A tyrosine at the very end of the chain, bringing an aromatic ring, a hydroxyl and the C-terminus together, marks this site on a head decoration protein from Eubacteriales. The binder is a 91-residue helical minibinder. Nothing here is assayed: the structures and all effects on binding are model predictions.

Target: MSFIGAAQRGQAYAPGWFLANNGDCTRETRQIARAGAETGENGRKYVKTGTVYPANDETAEGVVYENVDVTTGDMPGSVVTKGEVYEDRLPVAITEAAKTALTGKGFTFKAAPAVTRPY

Starting binder: SNEEIKKALREQFNEYREMAYEWARSYVRFRLRENGLPDDYYYTSRMTRRMLDYIRRRYFKHLRKNDGEPLDFDQMMLFMQDEMEEFFEQQ

The two are predicted to dock like this:
Amino acid sequence: MSFIGAAQRGQAYAPGWFLANNGDCTRETRQIARAGAETGENGRKYVKTGTVYPANDETAEGVVYENVDVTTGDMPGSVVTKGEVYEDRLPVAITEAAKTALTGKGFTFKAAPAVTRPY
Amino acid sequence: SNEEIKKALREQFNEYREMAYEWARSYVRFRLRENGLPDDYYYTSRMTRRMLDYIRRRYFKHLRKNDGEPLDFDQMMLFMQDEMEEFFEQQ
């Protein structure tokens, strides 16, 4: 298994892939923490699109819109703070606590439509 | 026909052009950094162009096999992801 392979091959990297309506969401700049970020090859650290922000628990405020390279420390990044989310497109399953918190902030959640690769 | 396929390719890439380019560039920069390679503007831009040319050729082949039927948005995003990964696996 390649270092980048399984986790990233199972995940679209498009900014906002997890959004059911990319044009109908709110995004804000937030400080994205280096702590807990996934380590890639050569020691670089990333927070992936679709990561629940700031944590996947009752403190959730939003969902990271696009990948953020935090190798050198905490970095500013775009966070979706309101929108409609395909929860099964998130790289890590959202917890019930986070889902409840985000629902209270104007999020809705649904299953993504089936997508068949005709290629 | 090849002309119908070329038209479909142009129309779809025009529709997603800006987002697709920025995504491709971000992915290239990610892979350059992972491999300890230069990730400055020049090297990133050149590799992005090469990768997008590769993806265009792969999509053209797909369209030929499917009578010019374009992928929908979700399918295209998966196709791009798959082909970007494949491009670097062949390097």

The binder's first and third helices supply most of the contacts. Mutations are always in the binder, and the partners named for them belong to the target. Each candidate is built from and compared with the current lead, initially the starting binder.

Candidate 1 carries D74E, M77F and F79Y. Asp74 forms a salt bridge with the target's Arg89 and touches Trp17 and Val115, Met77 also meets Trp17, and Phe79 rests on the terminal Tyr119. In summary, the set is a predicted setback. The model cannot place the binder reliably, so its new contacts are unknown. All three side chains grow, which may crowd the interface.

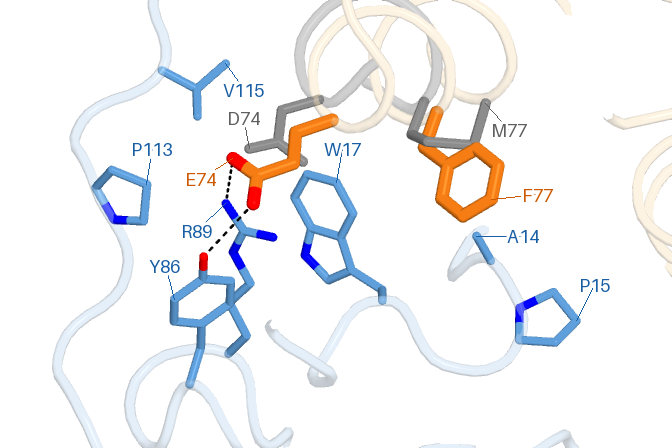
D74E and M77F near the target's Trp17, Arg89 and Val115, with old side chains gray, new ones orange and target residues blue. Throughout, dashed lines are the polar contacts of just the one model drawn; some don't hold up in repeat predictions, and the text doesn't count them.

Candidate 2 carries F30E, Q75E and L78A. Phe30 lies against the target's Tyr46, Gln75 hydrogen-bonds to the Thr116 backbone, and Leu78 nestles among Trp17, Val115 and Arg117. The mutant is classed as affinity-reducing in the model. No dependable pose emerges. Shrinking the leucine and charging position 30 could each cost nonpolar contact.

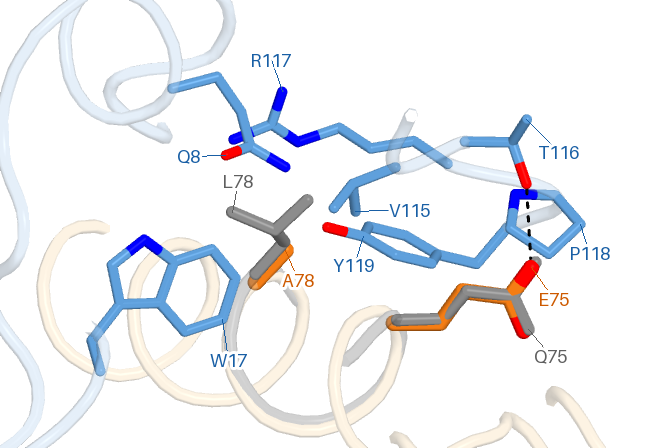
L78A and Q75E beside the target's Trp17, Val115, Thr116 and Pro118.

Candidate 3 carries E34Y, D74N, Q81H and D82A. Glu34 sits near the target's like-charged Glu41, Gln81 hydrogen-bonds to the backbone from Gln11 to Tyr13, and Asp74 and Asp82 pair with Arg89 and Arg117 respectively. Following these mutations, the complex shows greatly impaired predicted binding. Its arrangement is uncertain, but removing the acidic partners of both arginines is a plausible cause.

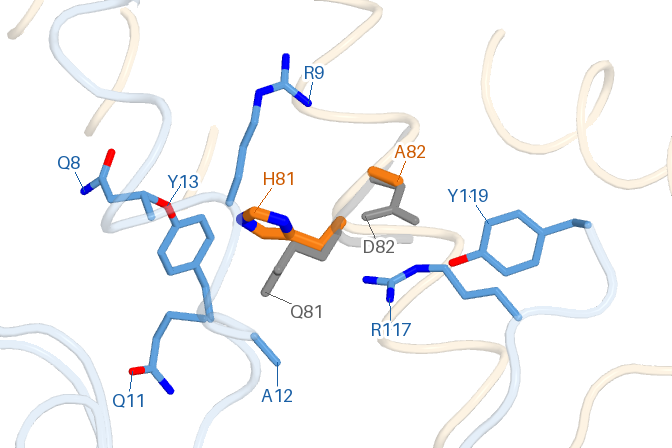
Q81H and D82A, overlaid on the earlier pose, near the target's Gln11, Tyr13, Arg117 and Tyr119.

Candidate 4 carries F30W, L78K and F79M. The old residues contact the target's Tyr46, the Trp17 patch and Tyr119, respectively. The computed call: far worse. The docking is unresolved. Lysine would bring a positive charge into a largely nonpolar spot beside Arg117, though the other mutations may contribute.

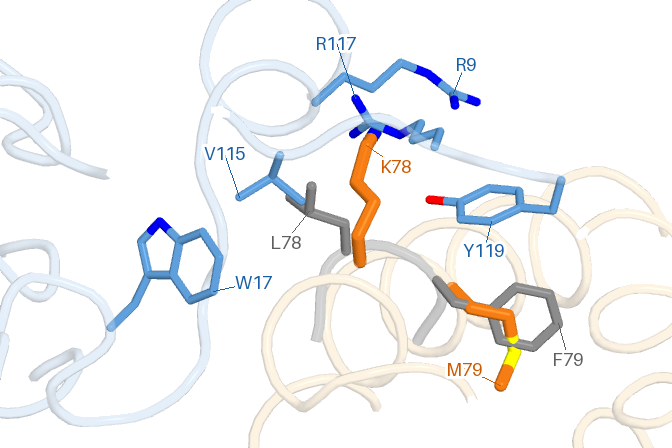
L78K and F79M, overlaid on the earlier pose, near the target's Trp17, Arg117 and Tyr119.

Candidate 5 carries Y27F, F30W, L78F and E89Y. Tyr27 leans on the target's Tyr13, Phe30 on Tyr46 and Leu78 on the Trp17 patch, while the binder's Glu89 has no lasting partner. The combination is a predicted loss for binding. With no trustworthy pose, one can only suspect that the larger rings at 30 and 78 fit poorly.

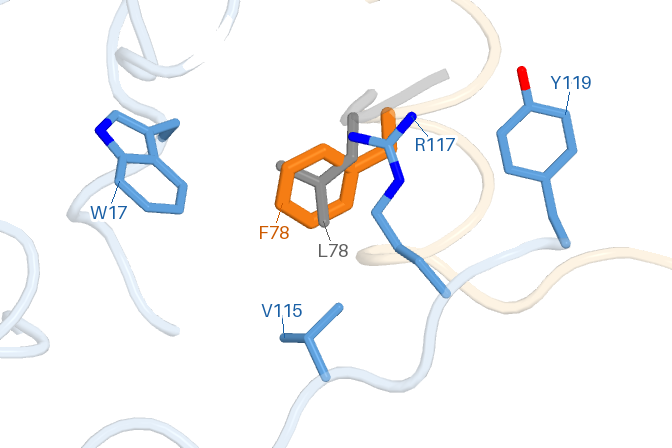
L78F among the target's Trp17, Val115, Arg117 and Tyr119.

Candidate 6 carries L78I, Q81S and E85D. Leu78 covers the Trp17 patch, Gln81 reaches the target's backbone, and Glu85 only grazes Arg9. What happens to modelled binding is that it goes down. The binder finds no clear position. Isoleucine keeps the nonpolar bulk but branches closer to the helix, and serine may be too short for glutamine's hydrogen bonds.

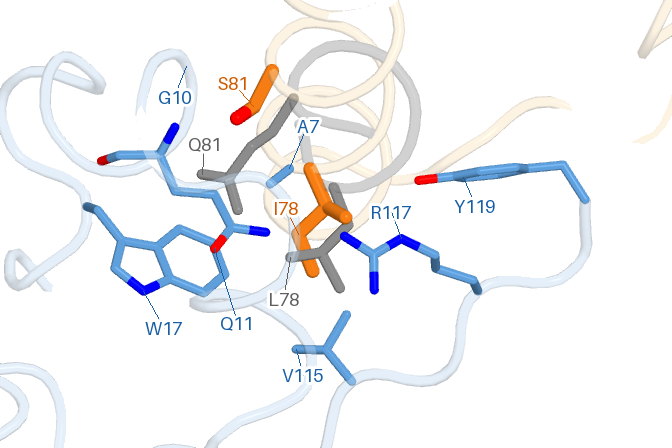
L78I and Q81S near the target's Gln11, Trp17 and Val115.

Candidate 7 carries W23M, F30Y, L71A and L78F. Trp23 lies along the target's Tyr13, Ala14 and Pro15, hydrogen-bonding to the Tyr13 backbone. The loop residue Leu71 touches Pro118 and Tyr119, Phe30 touches Tyr46, and Leu78 touches the Trp17 patch. The summary is a large predicted setback. Several packing sites change together and the pose is unreliable, so the cause cannot be localized.

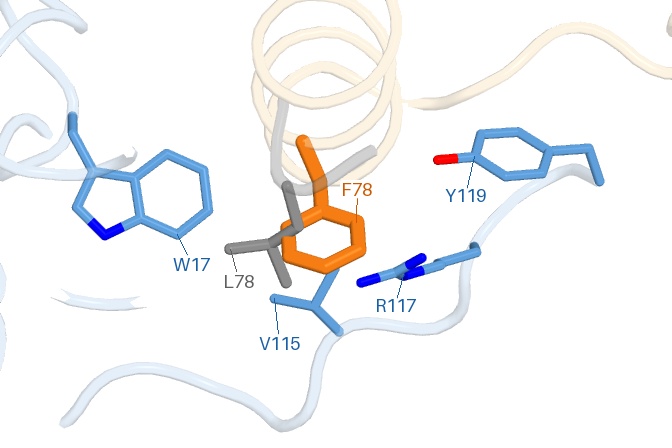
L78F with the target's Trp17, Val115 and Arg117 around it.

Candidate 8 carries F30L, R33K, D74S and F79Y. Arg33 forms a salt bridge with the target's Asp69 while lying against the like-charged Arg44. Phe30, Asp74 and Phe79 meet Tyr46, Arg89 and Tyr119, respectively. The predicted classification is affinity-reducing. No well-defined complex results. Lysine preserves the charge at 33, but serine gives up the one at 74, which may matter.

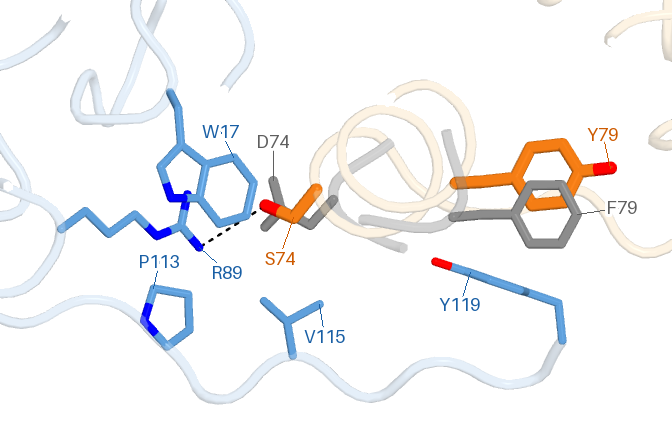
D74S and F79Y near the target's Trp17, Arg89 and Tyr119.

Candidate 9 carries R31W, E34D, F79S and E85M. Arg31 has no regular partner, Glu34 neighbors the target's Glu41, Phe79 rests on Tyr119, and Glu85 brushes Arg9. After these mutations, the complex is expected to show impaired binding. Placement is again doubtful. Serine would leave little surface for the terminal tyrosine to lie against.

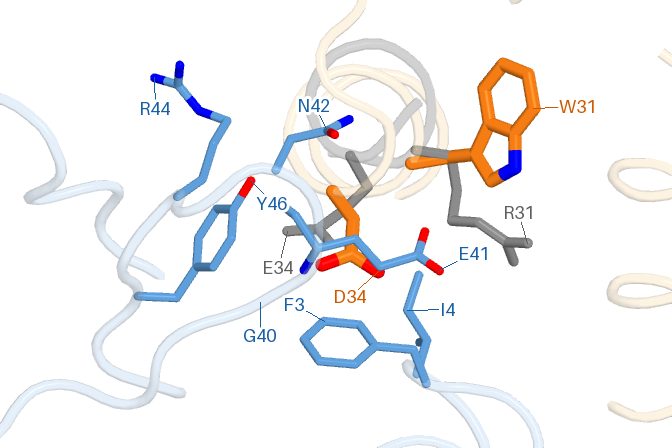
E34D and R31W, overlaid on the earlier pose, near the target's Phe3, Glu41 and Asn42.

Candidate 10 carries R33K, D74N, Q75N and L78Q. The old residues engage the target's Asp69, Arg89, Thr116 and Trp17 patch, in that order. The model's call: worse. It settles on no firm pose. Neutralizing Asp74 and making position 78 polar could weaken adjacent parts of the third helix's grip.

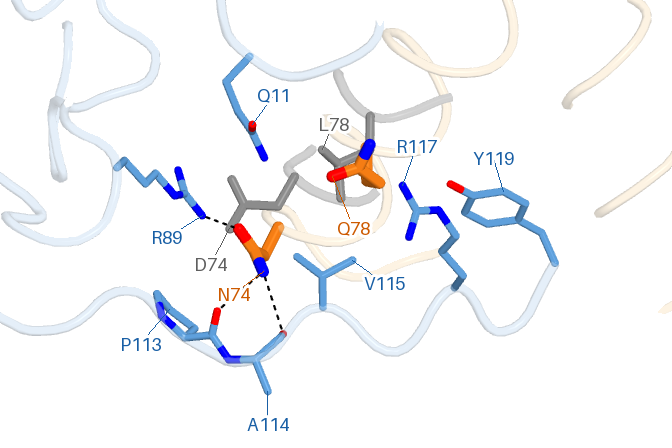
L78Q and D74N near the target's Arg89, Val115 and Arg117.

Candidate 11 carries R33A, E34D, Q75N and L78R. Arg33 pairs with the target's Asp69, Glu34 lies near Glu41, Gln75 bonds to Thr116, and Leu78 sits between Trp17 and Arg117. This set is a large loss for predicted binding. New contacts cannot be read with confidence, but alanine cannot form the salt bridge, and the incoming arginine may repel the target's Arg117.

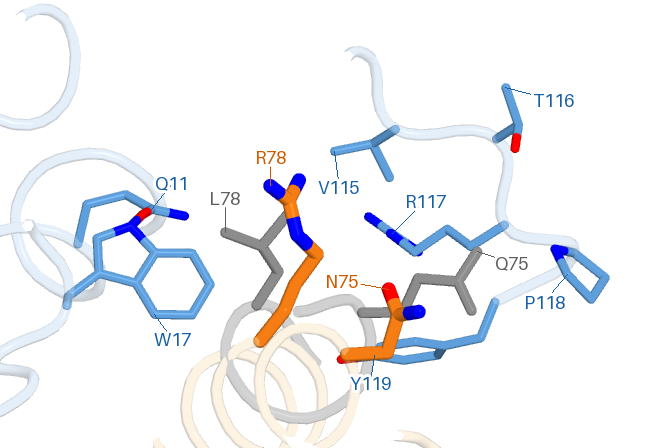
L78R and Q75N near the target's Trp17, Thr116 and Arg117.

Candidate 12 carries M19H, W23H, Q75E and E89A. The binder's Met19 and Glu89 lack consistent partners, Trp23 covers the target's Tyr13 to Pro15, and Gln75 contacts Thr116 and Pro118. Here predicted binding goes up, and all four mutations enter the current lead. His19 skims the target's Asn22, Gly23 and Tyr65, and Ala89 remains unengaged. His23 keeps Ala14 and Pro15, and Glu75 keeps Pro118, but both lose the old hydrogen bonds.

The binder also shifts. Its Glu22 gains a salt bridge with the target's Arg27 and a hydrogen bond to Tyr65, and its Arg25 pairs with Glu66. Its Arg33 stops leaning on Arg44, and its Gln81 lets go of the Gln11 backbone. The smaller ring at 23 may permit this repositioning, although no mutation is isolated. Q75E also appeared in candidate 2, so it does not guarantee a gain.

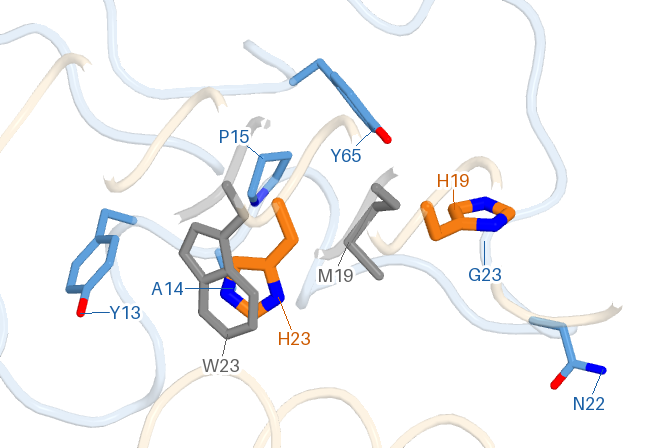
W23H and M19H near the target's Ala14, Pro15, Asn22 and Tyr65.

Candidate 13 carries E22R, S26N and H62F. Glu22 engages the target's Arg27 and Tyr65, Ser26 touches Pro15, and His62 meets Tyr119. In summary, the model predicts a setback. Arg22 now faces the like-charged Arg27 and loses the Tyr65 hydrogen bond. It pairs with Glu66, as the binder's Arg25 no longer does. Asn26 hydrogen-bonds to Glu66, Phe62 stays on Tyr119, and the binder's Glu18 picks up Arg27. The charge reversal probably costs more than these new contacts return.

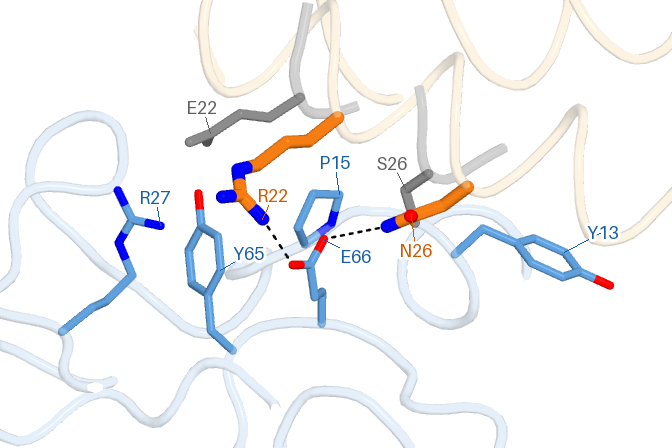
E22R and S26N near the target's Arg27, Tyr65 and Glu66.

Candidate 14 carries S26V, F30V and Q81F. Ser26 contacts the target's Pro15 and Phe30 contacts Tyr46, while Gln81 now only brushes Phe3 and Tyr13. The mutant is classed as strongly affinity-reducing by prediction. No credible pose is found. Valine is a relatively poor helix former, and a bulky ring at 81 may not suit the target's loop.

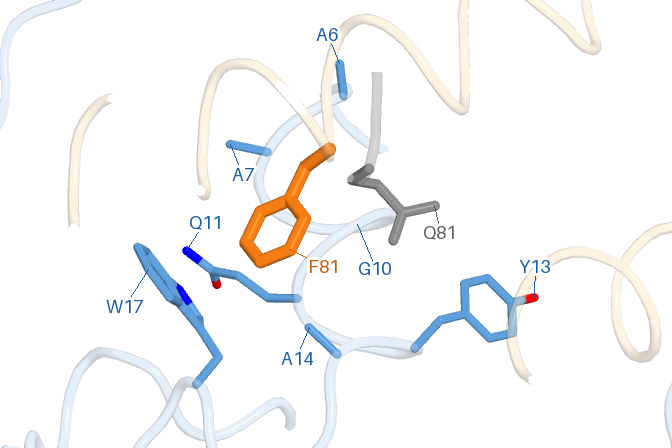
Q81F near the target's Gln11, Tyr13 and Trp17.

Candidate 15 carries S26R, Y27F and L78E. The old residues touch the target's Pro15, Tyr13 and Trp17 patch, respectively. Following these mutations, modelled binding is severely impaired, and the geometry is uncertain. Despite the nearby Arg117, an acid at 78 may be costly to bury against Trp17 and Val115.

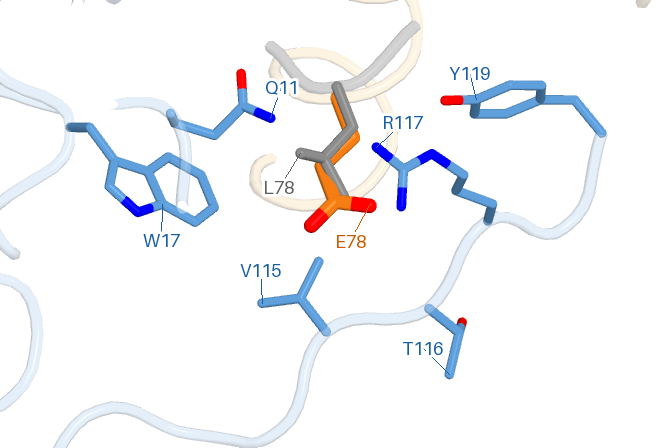
L78E, overlaid on the earlier pose, among the target's Trp17, Val115 and Arg117.

Candidate 16 carries Y27T, F30M and H62Y. Tyr27 rests on the target's Tyr13, Phe30 on Tyr46 and His62 on Tyr119. The computed call: far better, and all three mutations join the current lead. Each new residue keeps the same partner, but the binder moves. Its His23 reaches Tyr13, its Arg31 meets Phe3, and its Glu34 gains a backbone hydrogen bond with Asn42, while its Ser26 leaves Pro15. Exchanging two rings for a small threonine and a flexible methionine may let the first helix seat better, though Tyr62 could share the credit.

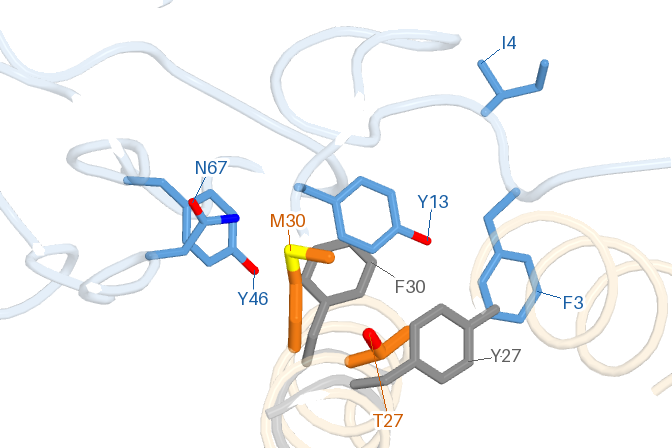
F30M and Y27T near the target's Phe3, Tyr13 and Tyr46.

Candidate 17 carries H23F, R31E, E75Q and Q81E. His23 spans the target's Tyr13 to Pro15, Arg31 touches Phe3, Glu75 hydrogen-bonds to Thr116, and Gln81 again bonds to the Gln11 and Tyr13 backbone. The set is a large predicted loss for binding. Phe23, Glu31 and Gln75 keep comparable contacts, and Glu31 adds a salt bridge with Arg9. Glu81 still touches Tyr13 but loses the backbone hydrogen bonds, and the binder's Glu85 also loses Tyr13. A likely reason is that glutamate, unlike glutamine, has no amide with which to donate hydrogen bonds.

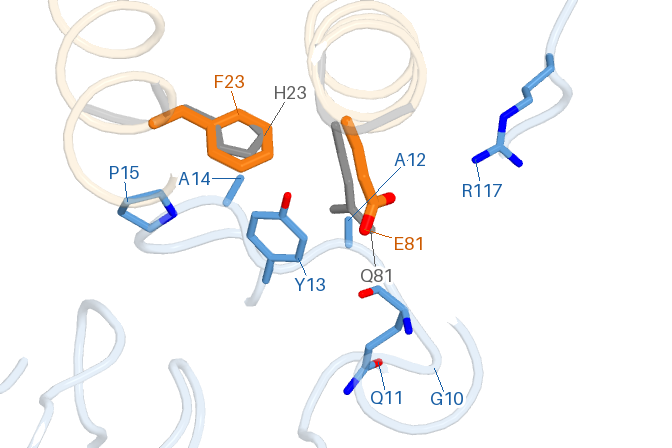
Q81E and H23F near the target's Gln11, Ala12, Tyr13 and Pro15.

The best design overall is candidate 16, which carries M19H, W23H, Y27T, F30M, H62Y, Q75E and E89A. It has a confidently modelled interface and is predicted to bind far better than the start.

Final binder: SNEEIKKALREQFNEYREHAYEHARSTVRMRLRENGLPDDYYYTSRMTRRMLDYIRRRYFKYLRKNDGEPLDFDEMMLFMQDEMEEFFAQQ

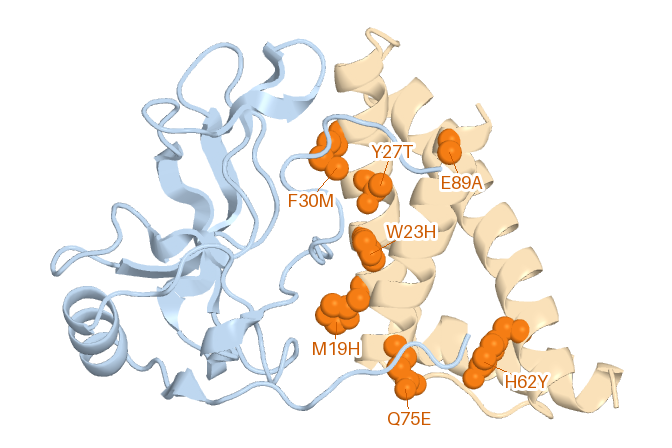
The final complex, with the target pale blue, the binder pale orange and side chains that differ from the start as orange spheres.

The predictions favor a third helix that keeps its original core, with the caveat that every mutation was tried in company. That means leucine at 78 and methionine at 77 against the target's Trp17, aspartates at 74 and 82 for Arg89 and Arg117, and glutamine at 81 for the backbone around Tyr13. The terminal Tyr119 is served by the binder's Phe79, Leu71 and an aromatic residue at 62, tyrosine in the best design.

On the first helix, the predictions favor moderate size: histidine at 23 and threonine at 27 along the target's Tyr13, and methionine at 30 on Tyr46. An acid at 22 complements the target's Arg27, and an arginine at 33 complements Asp69. They argue against replacing the binder's Leu78, Asp74, Phe79 or Gln81, since every candidate that did so fared worse, and against reversing the charge at 22.